Scientist: The target is an acyl carrier protein from Cerasicoccus, and the binder is a nanobody.

Target sequence: MQDKLRDLVIAQLKIDPSQYSDDLGAGDIPEWDSLAHMNLIMTIEREFRITFDVADAVDLETVGDFQDALKRYSAR

Starting nanobody: QVQLVESGGGSVQAGGSLRLSCAASGSISDILAMGWYRQAPGKQRELVAAILGPDYPLYADFVKGRFTISRDNAKNTVYLQMNSLKPEDTAVYYCKAKIIPPGRPRSLPPYWGQGTQVTVSS

Co-folded model of the target and the binder:
Amino acid sequence: MQDKLRDLVIAQLKIDPSQYSDDLGAGDIPEWDSLAHMNLIMTIEREFRITFDVADAVDLETVGDFQDALKRYSAR
Amino acid sequence: QVQLVESGGGSVQAGGSLRLSCAASGSISDILAMGWYRQAPGKQRELVAAILGPDYPLYADFVKGRFTISRDNAKNTVYLQMNSLKPEDTAVYYCKAKIIPPGRPRSLPPYWGQGTQVTVSS
Repeated sequence: MQDKLRDLVIAQLKIDPSQYSDDLGAGDIPEWDSLAHMNLIMTIEREFRITFDVADAVDLETVGDFQDALKRYSAR
Repeated sequence: QVQLVESGGGSVQAGGSLRLSCAASGSISDILAMGWYRQAPGKQRELVAAILGPDYPLYADFVKGRFTISRDNAKNTVYLQMNSLKPEDTAVYYCKAKIIPPGRPRSLPPYWGQGTQVTVSS
């Protein structure tokens, strides 16, 4: 689950793996702008076969936020 | 800084329609999300609808099908078209935005509007 998220984020944002950390979030780097953020959320929903509740989706900012949300949706 | 200005609230009879607007201005590099929350007297503020990025709309279950959120990206303005209004929709409606300011912040502070009253009479 966590390795799949990491690979998706690195590939989707087209960043170097060394930039990836739990604290990395939207707006921290130019590659993660609002369009990229929208597309990343949609890609995660498709690849993990989930749909974020709207309240969760609007609060996702960092890799850590995505990790925490995916753990909740996996426990379902 | 950033200012959010709501407009379009008012009074309407049940079954009627209103269109809310929220314009964001100030030091804005990008807008991560914009949306609407509402709070009725004695209740907690609840999410109504939001747009993620430039055009991914999301809705709370209770308003799906009656309300439509849209965004004019050139004007940094979000709209909430509210149709088939019910007395239960009476609340103060607040605009919220997550803004990416110029300069590379570590944290994205949320901004809130002052609120606009919507009153639906039976």

Numbering runs sequentially along each chain, without an antibody scheme. Where is the site?

Colleague: It spans the target's helical stretches S34 to E45 and V54 to D59, plus loop residues A26 to D33, F52 and E61. All structures and outcomes here are computed predictions, and real binding may differ. Each step is compared with the incumbent, the best design so far.

Scientist: In the binder, D30 in CDR1 hydrogen-bonds to target S34, and A50 in CDR2 grazes target V54 and V58. Is D30G with A50Q predicted to be stronger, weaker or no different?

Colleague: Much weaker. G30 keeps only a backbone bond to S34. Q50 bonds to V54's backbone, but contacts with target A26, G27 and A57 disappear. Either replacement could be responsible.

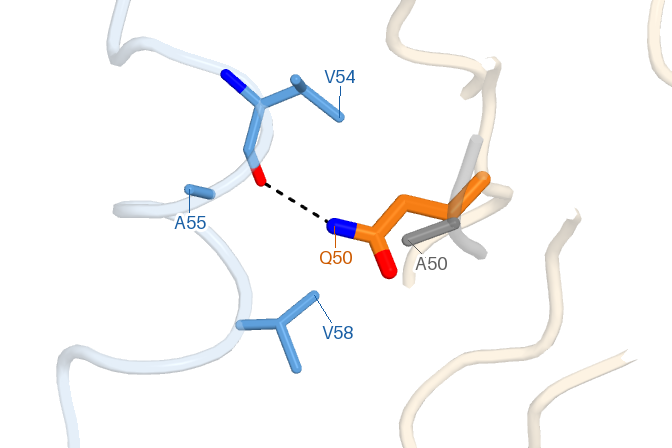
A50Q beside target V54, A55 and V58, with the old side chain gray, the new one orange and target residues blue. These views use one predicted model apiece and draw its polar contacts as dashes; some don't hold up in repeat predictions, and the text doesn't count them.

Scientist: Binder P105 in CDR3 brushes target G27 and D28. What happens to predicted binding with P105Y?

Colleague: It likely stays put. The tyrosine finds no lasting contact, so this position seems peripheral.

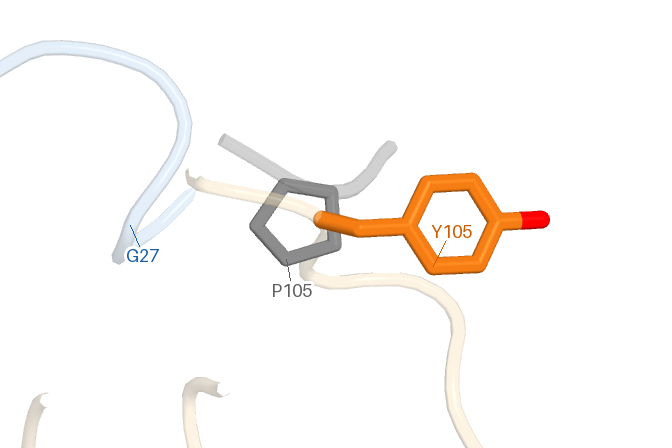
P105Y near target G27.

Scientist: Is A50R alone, at that light contact with target V54 and V58, likely to make the binder stickier?

Colleague: No, likely far less sticky. Arginine reaches target A57 and V58, but binder K98 loses its bonds to V58 and D59. Like glutamine, it is probably too long and polar for this hydrophobic spot.

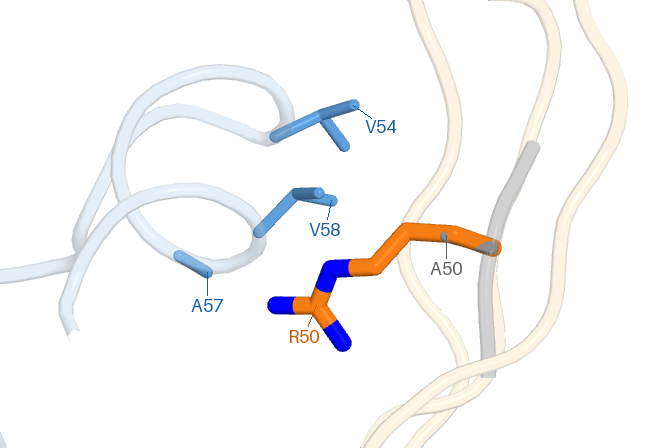
A50R beside target V54, A57 and V58.

Scientist: Binder L52 in CDR2 rests against target I41, A57 and V58. Classify the predicted effect of L52I on binding.

Colleague: Increased, giving a new incumbent. Isoleucine keeps A57 and V58 and gains no contact. Its earlier branching may fit better, but the contacts don't explain the gain.

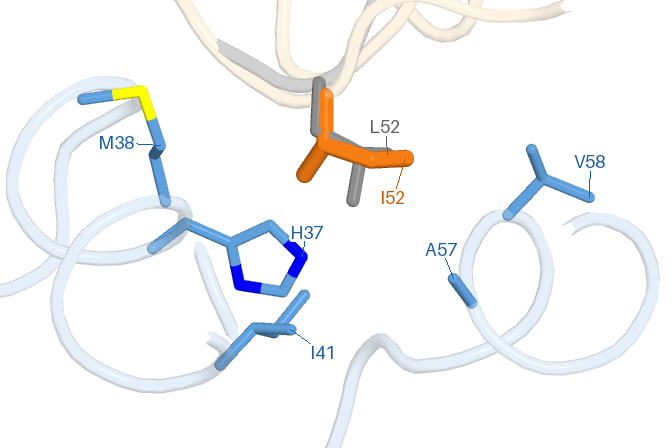
L52I among target H37, M38, I41, A57 and V58.

Scientist: In CDR2, P54 lies against target L35 and M38, and D55 skims M38. Which bin does the model give P54R with D55T: stronger, weaker or no change?

Colleague: Weaker. T55 still skims M38, while R54 only grazes target S34 and M38. Losing proline's hydrophobic contact is a plausible cause.

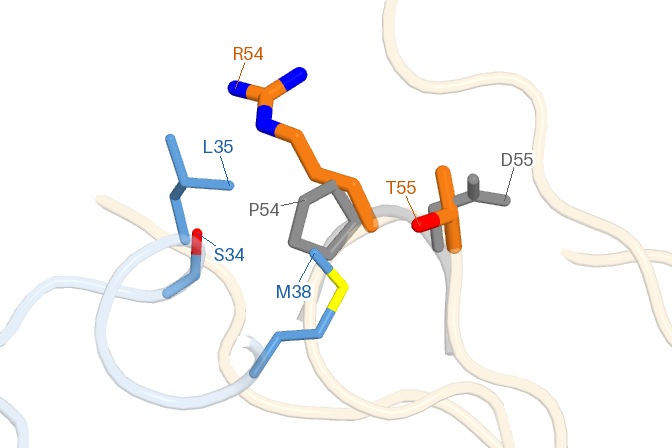
P54R and D55T near target S34, L35 and M38.

Scientist: Binder P57 in CDR2 has no stable target contact. What does P57A do to predicted binding?

Colleague: It likely stays put. Alanine makes no stable contact either, and the incumbent stands.

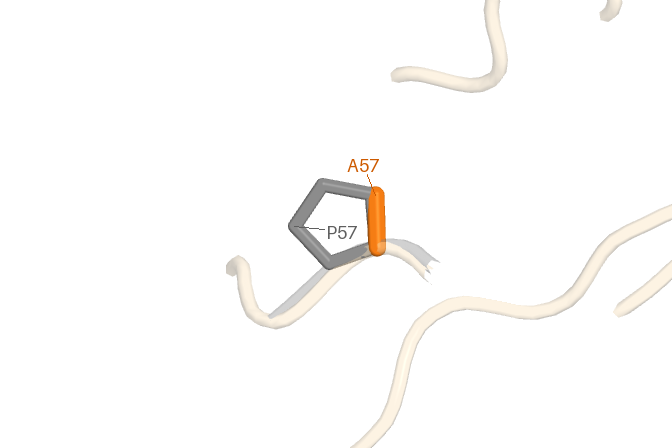
P57A, with no target residue close enough to draw.

Scientist: Binder A33 in CDR1 has no regular partner, and D55 skims target M38. Is A33I with D55T likely stickier?

Colleague: Yes, likely stickier, and both are carried forward. I33 takes over contact with target V58 from binder I52, while T55 still skims M38. The new hydrophobic contact may help, but neither replacement is tested alone.

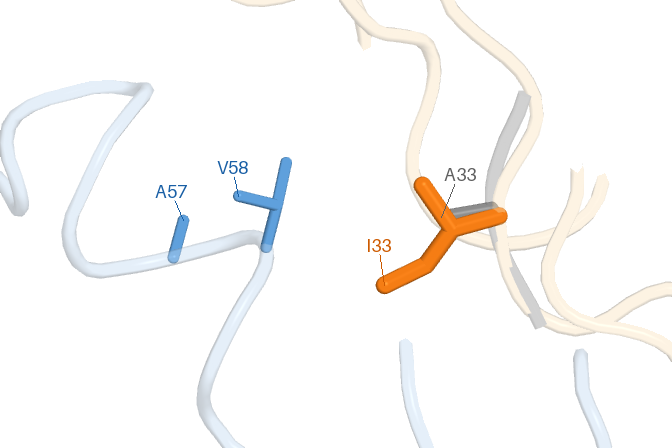
A33I beside target A57 and V58.

Scientist: On this incumbent, binder P57 still sits clear of the target. Is binding with P57A predicted to be increased, decreased or unchanged?

Colleague: Unchanged. Binder I52 picks up target I41, but A57 in the binder stays out of contact. The proline seems dispensable, though it is retained.

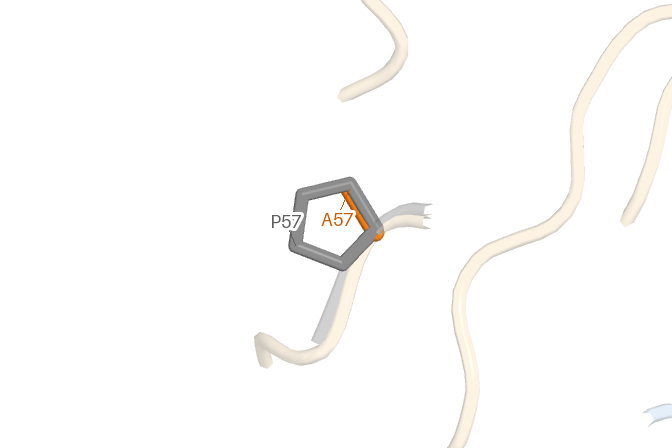
P57A on the updated binder, with no target residue close enough to draw.

Scientist: In CDR2, G53 grazes target S34 and M38, while Y56 covers target M38, M42 and E45 and hydrogen-bonds to E45. Sort G53D with Y56R by predicted strength.

Colleague: A much weaker binder. The model cannot place it reliably, so there are no contacts to interpret. Charges beside the methionines may be unwelcome.

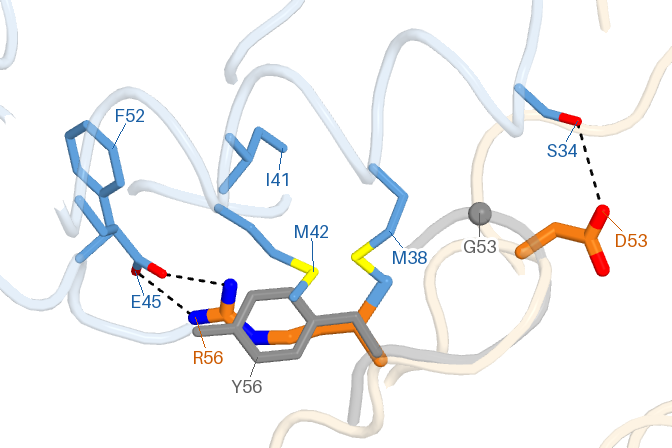
Y56R and G53D with target S34, M38, I41, M42, E45 and F52.

Scientist: In CDR3, K98 bonds to target V58's backbone and forms a salt bridge with E61. L108 brushes target A26 and E61. What happens with K98Y and L108W?

Colleague: Predicted binding stays put. Y98 loses those bonds, while W108 settles against A26 and E61. Added packing may offset the lost polar contacts.

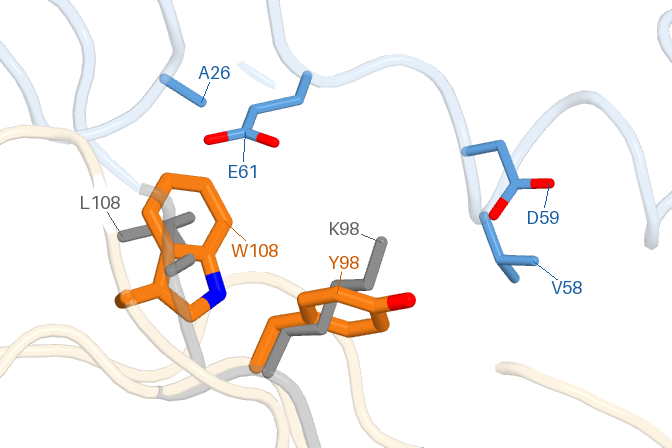
K98Y and L108W near target A26, V58, D59 and E61.

Scientist: Take those same binder residues, Y56 over target M38, M42 and E45, and L108 near A26 and E61. Is Y56N with L108F likely stickier?

Colleague: No, likely far less sticky. N56 keeps only M38, F108 merely brushes A26, and framework L47 loses target A55. Asparagine is probably too short to replace the tyrosine, though the pair shares the result.

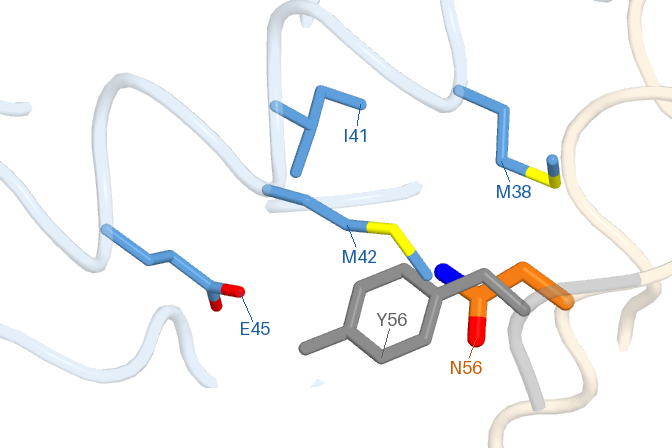
Y56N beside target M38, I41, M42 and E45.

Scientist: Binder I52 now contacts target M38 and A57, and Y56 still spans M38 to E45. Classify the predicted effect of I52L with Y56H.

Colleague: Decreased. L52 trades A57 for target I41, and H56 loses M42 and E45. Binder K96 gains a salt bridge to target D59, but undoing a favorable replacement and shortening residue 56 probably outweigh it.

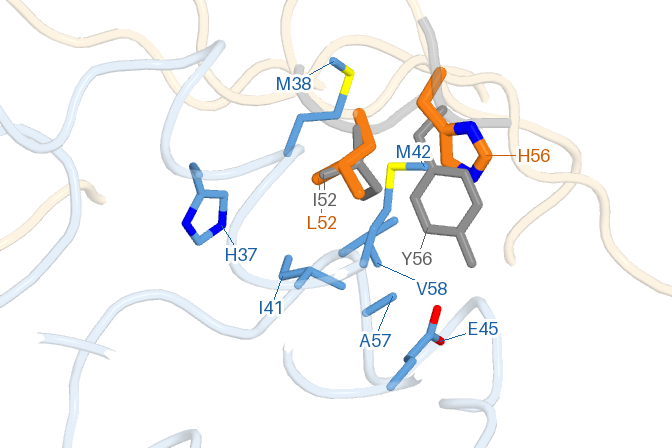
I52L and Y56H among target H37, M38, I41, M42, E45, A57 and V58.

Scientist: Binder G53 grazes target S34 and M38, and R104 in CDR3 grazes target G27, I29 and P30. Which predicted bin for G53T with R104I?

Colleague: Much weaker. T53 keeps the light contacts and I104 meets target D28, which hardly explains it. CDR2 may need glycine's backbone freedom, or the acidic target loop may favor arginine.

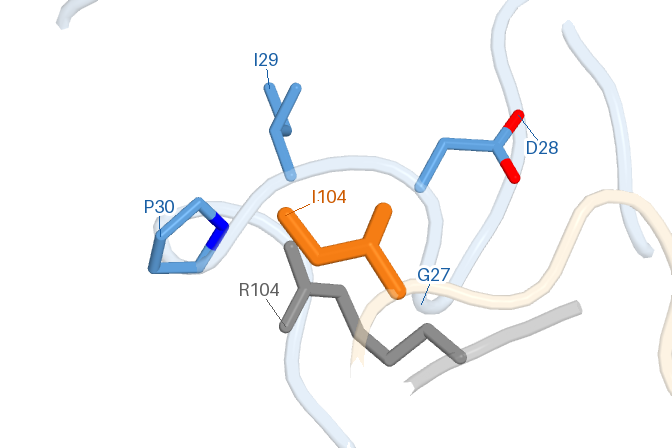
R104I beside target G27, D28, I29 and P30.

Scientist: Binder P54 still lies against target L35 and M38. What happens to predicted binding with P54R alone?

Colleague: It likely goes down sharply. Arginine only grazes M38, and binder Y56 and L47 lose packing against target E45 and A55, respectively. Proline probably supplies both a compact hydrophobic surface and a useful loop shape.

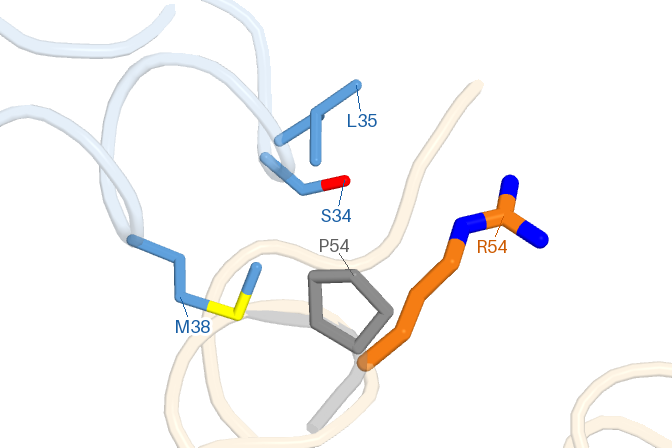
P54R near target S34, L35 and M38.

Scientist: Binder D30 bonds to target S34, close to the like-charged target D33, and I52 contacts M38 and A57. Is D30T with I52W likely stickier?

Colleague: No, likely far less sticky. The binder shifts and T30 loses S34. W52 touches target H37, M38, I41 and V58, but contacts with L35 and A55 vanish. The large ring may displace the binder, and the lost hydrogen bonds may also matter.

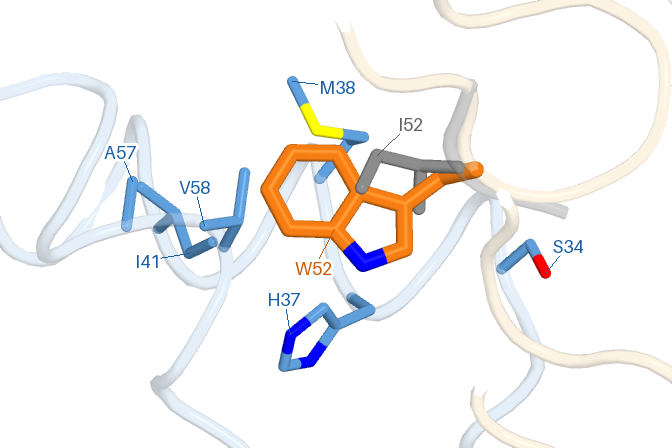
I52W with target S34, H37, M38, I41, A57 and V58, with the old binder laid onto the new pose.

Scientist: Neither P102 nor P109 in CDR3 holds a target contact. Classify the predicted effect of P102A with P109Q.

Colleague: Increased, so both join the incumbent. Neither new residue holds a contact, but binder R106 now bonds to target G27's backbone, and binder L32 reaches target D33. Removing the prolines may let CDR3 settle differently.

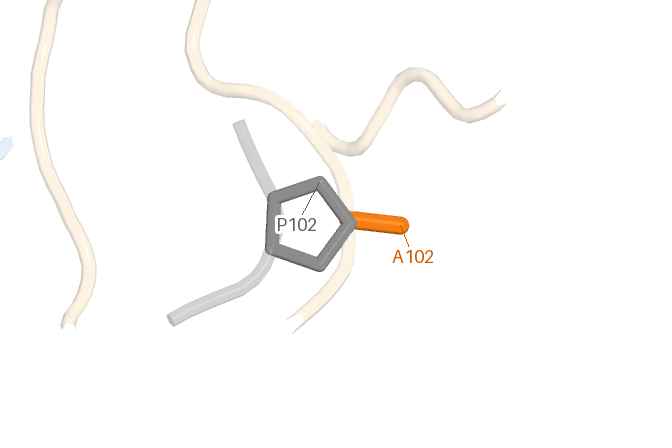
P102A, with no target residue close enough to draw.

Scientist: Binder L58 in CDR2 contacts target V54, and L108 now rests on target E61. Sort L58W with L108N by predicted strength.

Colleague: Much weaker. W58 adds target I41, A57 and a bond to F52's backbone. However, N108 only brushes E61 and A26, and binder L32 loses target D33 and H37. The local gains may disturb the overall fit.

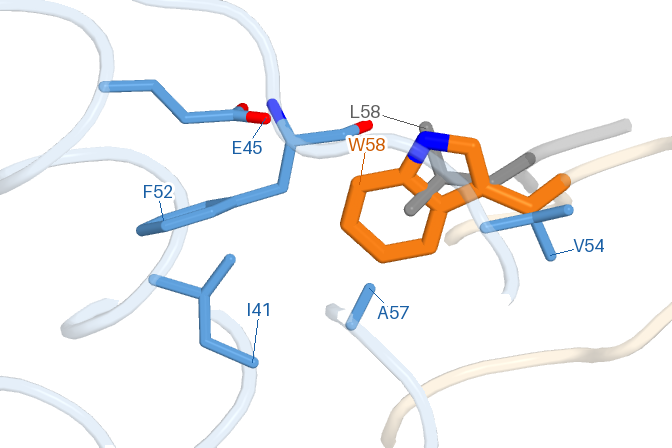
L58W among target I41, E45, F52, V54 and A57.

Scientist: In CDR1, D30 bonds to target S34, and L32 lies against target A26, D33, S34 and H37. What happens with D30P and L32Y?

Colleague: Predicted binding goes down. Y32 keeps those partners and bonds to target W32's backbone. P30 loses the S34 bonds, although binder I31 forms one, and binder R106 loses its bond to G27. Aspartate's side chain may be hard to replace here.

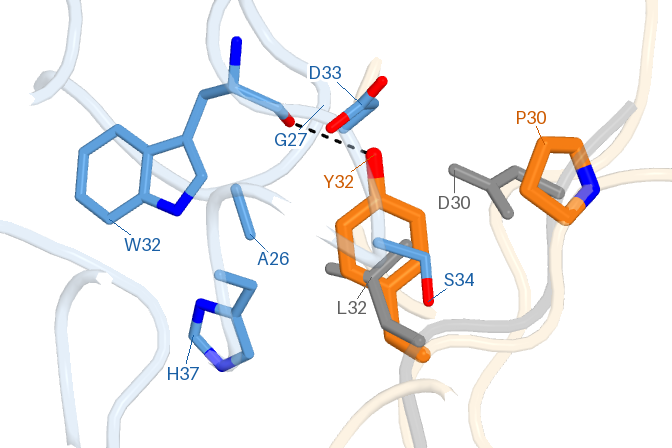
L32Y and D30P near target A26, G27, W32, D33, S34 and H37.

Scientist: Binder I33 contacts target V58, and binder L58 contacts target V54. Is I33V with L58Y likely stickier?

Colleague: No, likely unchanged. V33 keeps V58, while Y58 keeps V54, adds target F52 and A57, and bonds to E45. Both seem tolerated, but the extra contacts bring no clear gain.

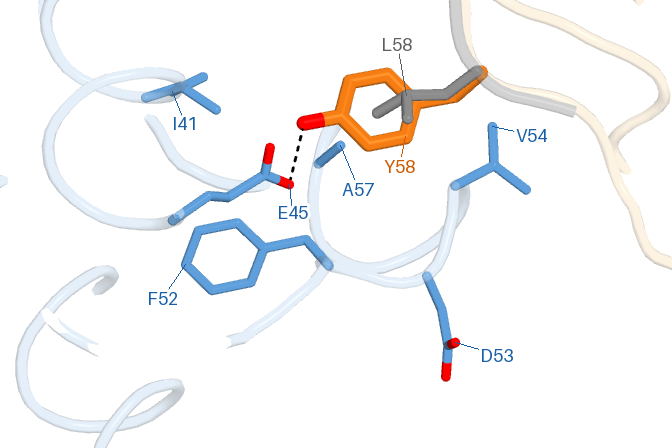
L58Y among target I41, E45, F52, D53, V54 and A57.

Scientist: Which design is best overall?

Colleague: The one carrying A33I, L52I, D55T, P102A and P109Q. It is predicted to bind far better than the start, with a confidently modelled interface.

Final nanobody: QVQLVESGGGSVQAGGSLRLSCAASGSISDILIMGWYRQAPGKQRELVAAIIGPTYPLYADFVKGRFTISRDNAKNTVYLQMNSLKPEDTAVYYCKAKIIPAGRPRSLQPYWGQGTQVTVSS

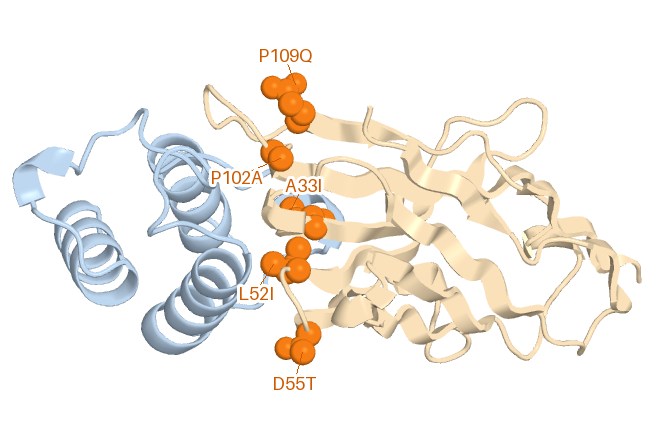
The final complex, with the target pale blue, the binder pale orange and side chains that differ from the start as orange spheres.

Scientist: What does this target want from a binder?

Colleague: The predictions favor modest hydrophobic side chains against its helices: binder I33 on target V58, I52 on M38 and A57, P54 on L35 and M38, and L47 and L58 on V54. Binder Y56 supplies a ring for the target's methionines and a hydroxyl for E45.

Around that core, they favor binder D30 bonding to target S34, L32 against target H37, and R106 reaching target G27, with the prolines at binder 102 and 109 replaced. Binder K98 complements target D59 and E61, although tyrosine there is tolerated alongside W108.

They disfavor arginine at binder 50 or 54. With less certainty, since these come from paired replacements, they also disfavor replacing binder D30, G53 or Y56, or putting tryptophan at 52 or 58.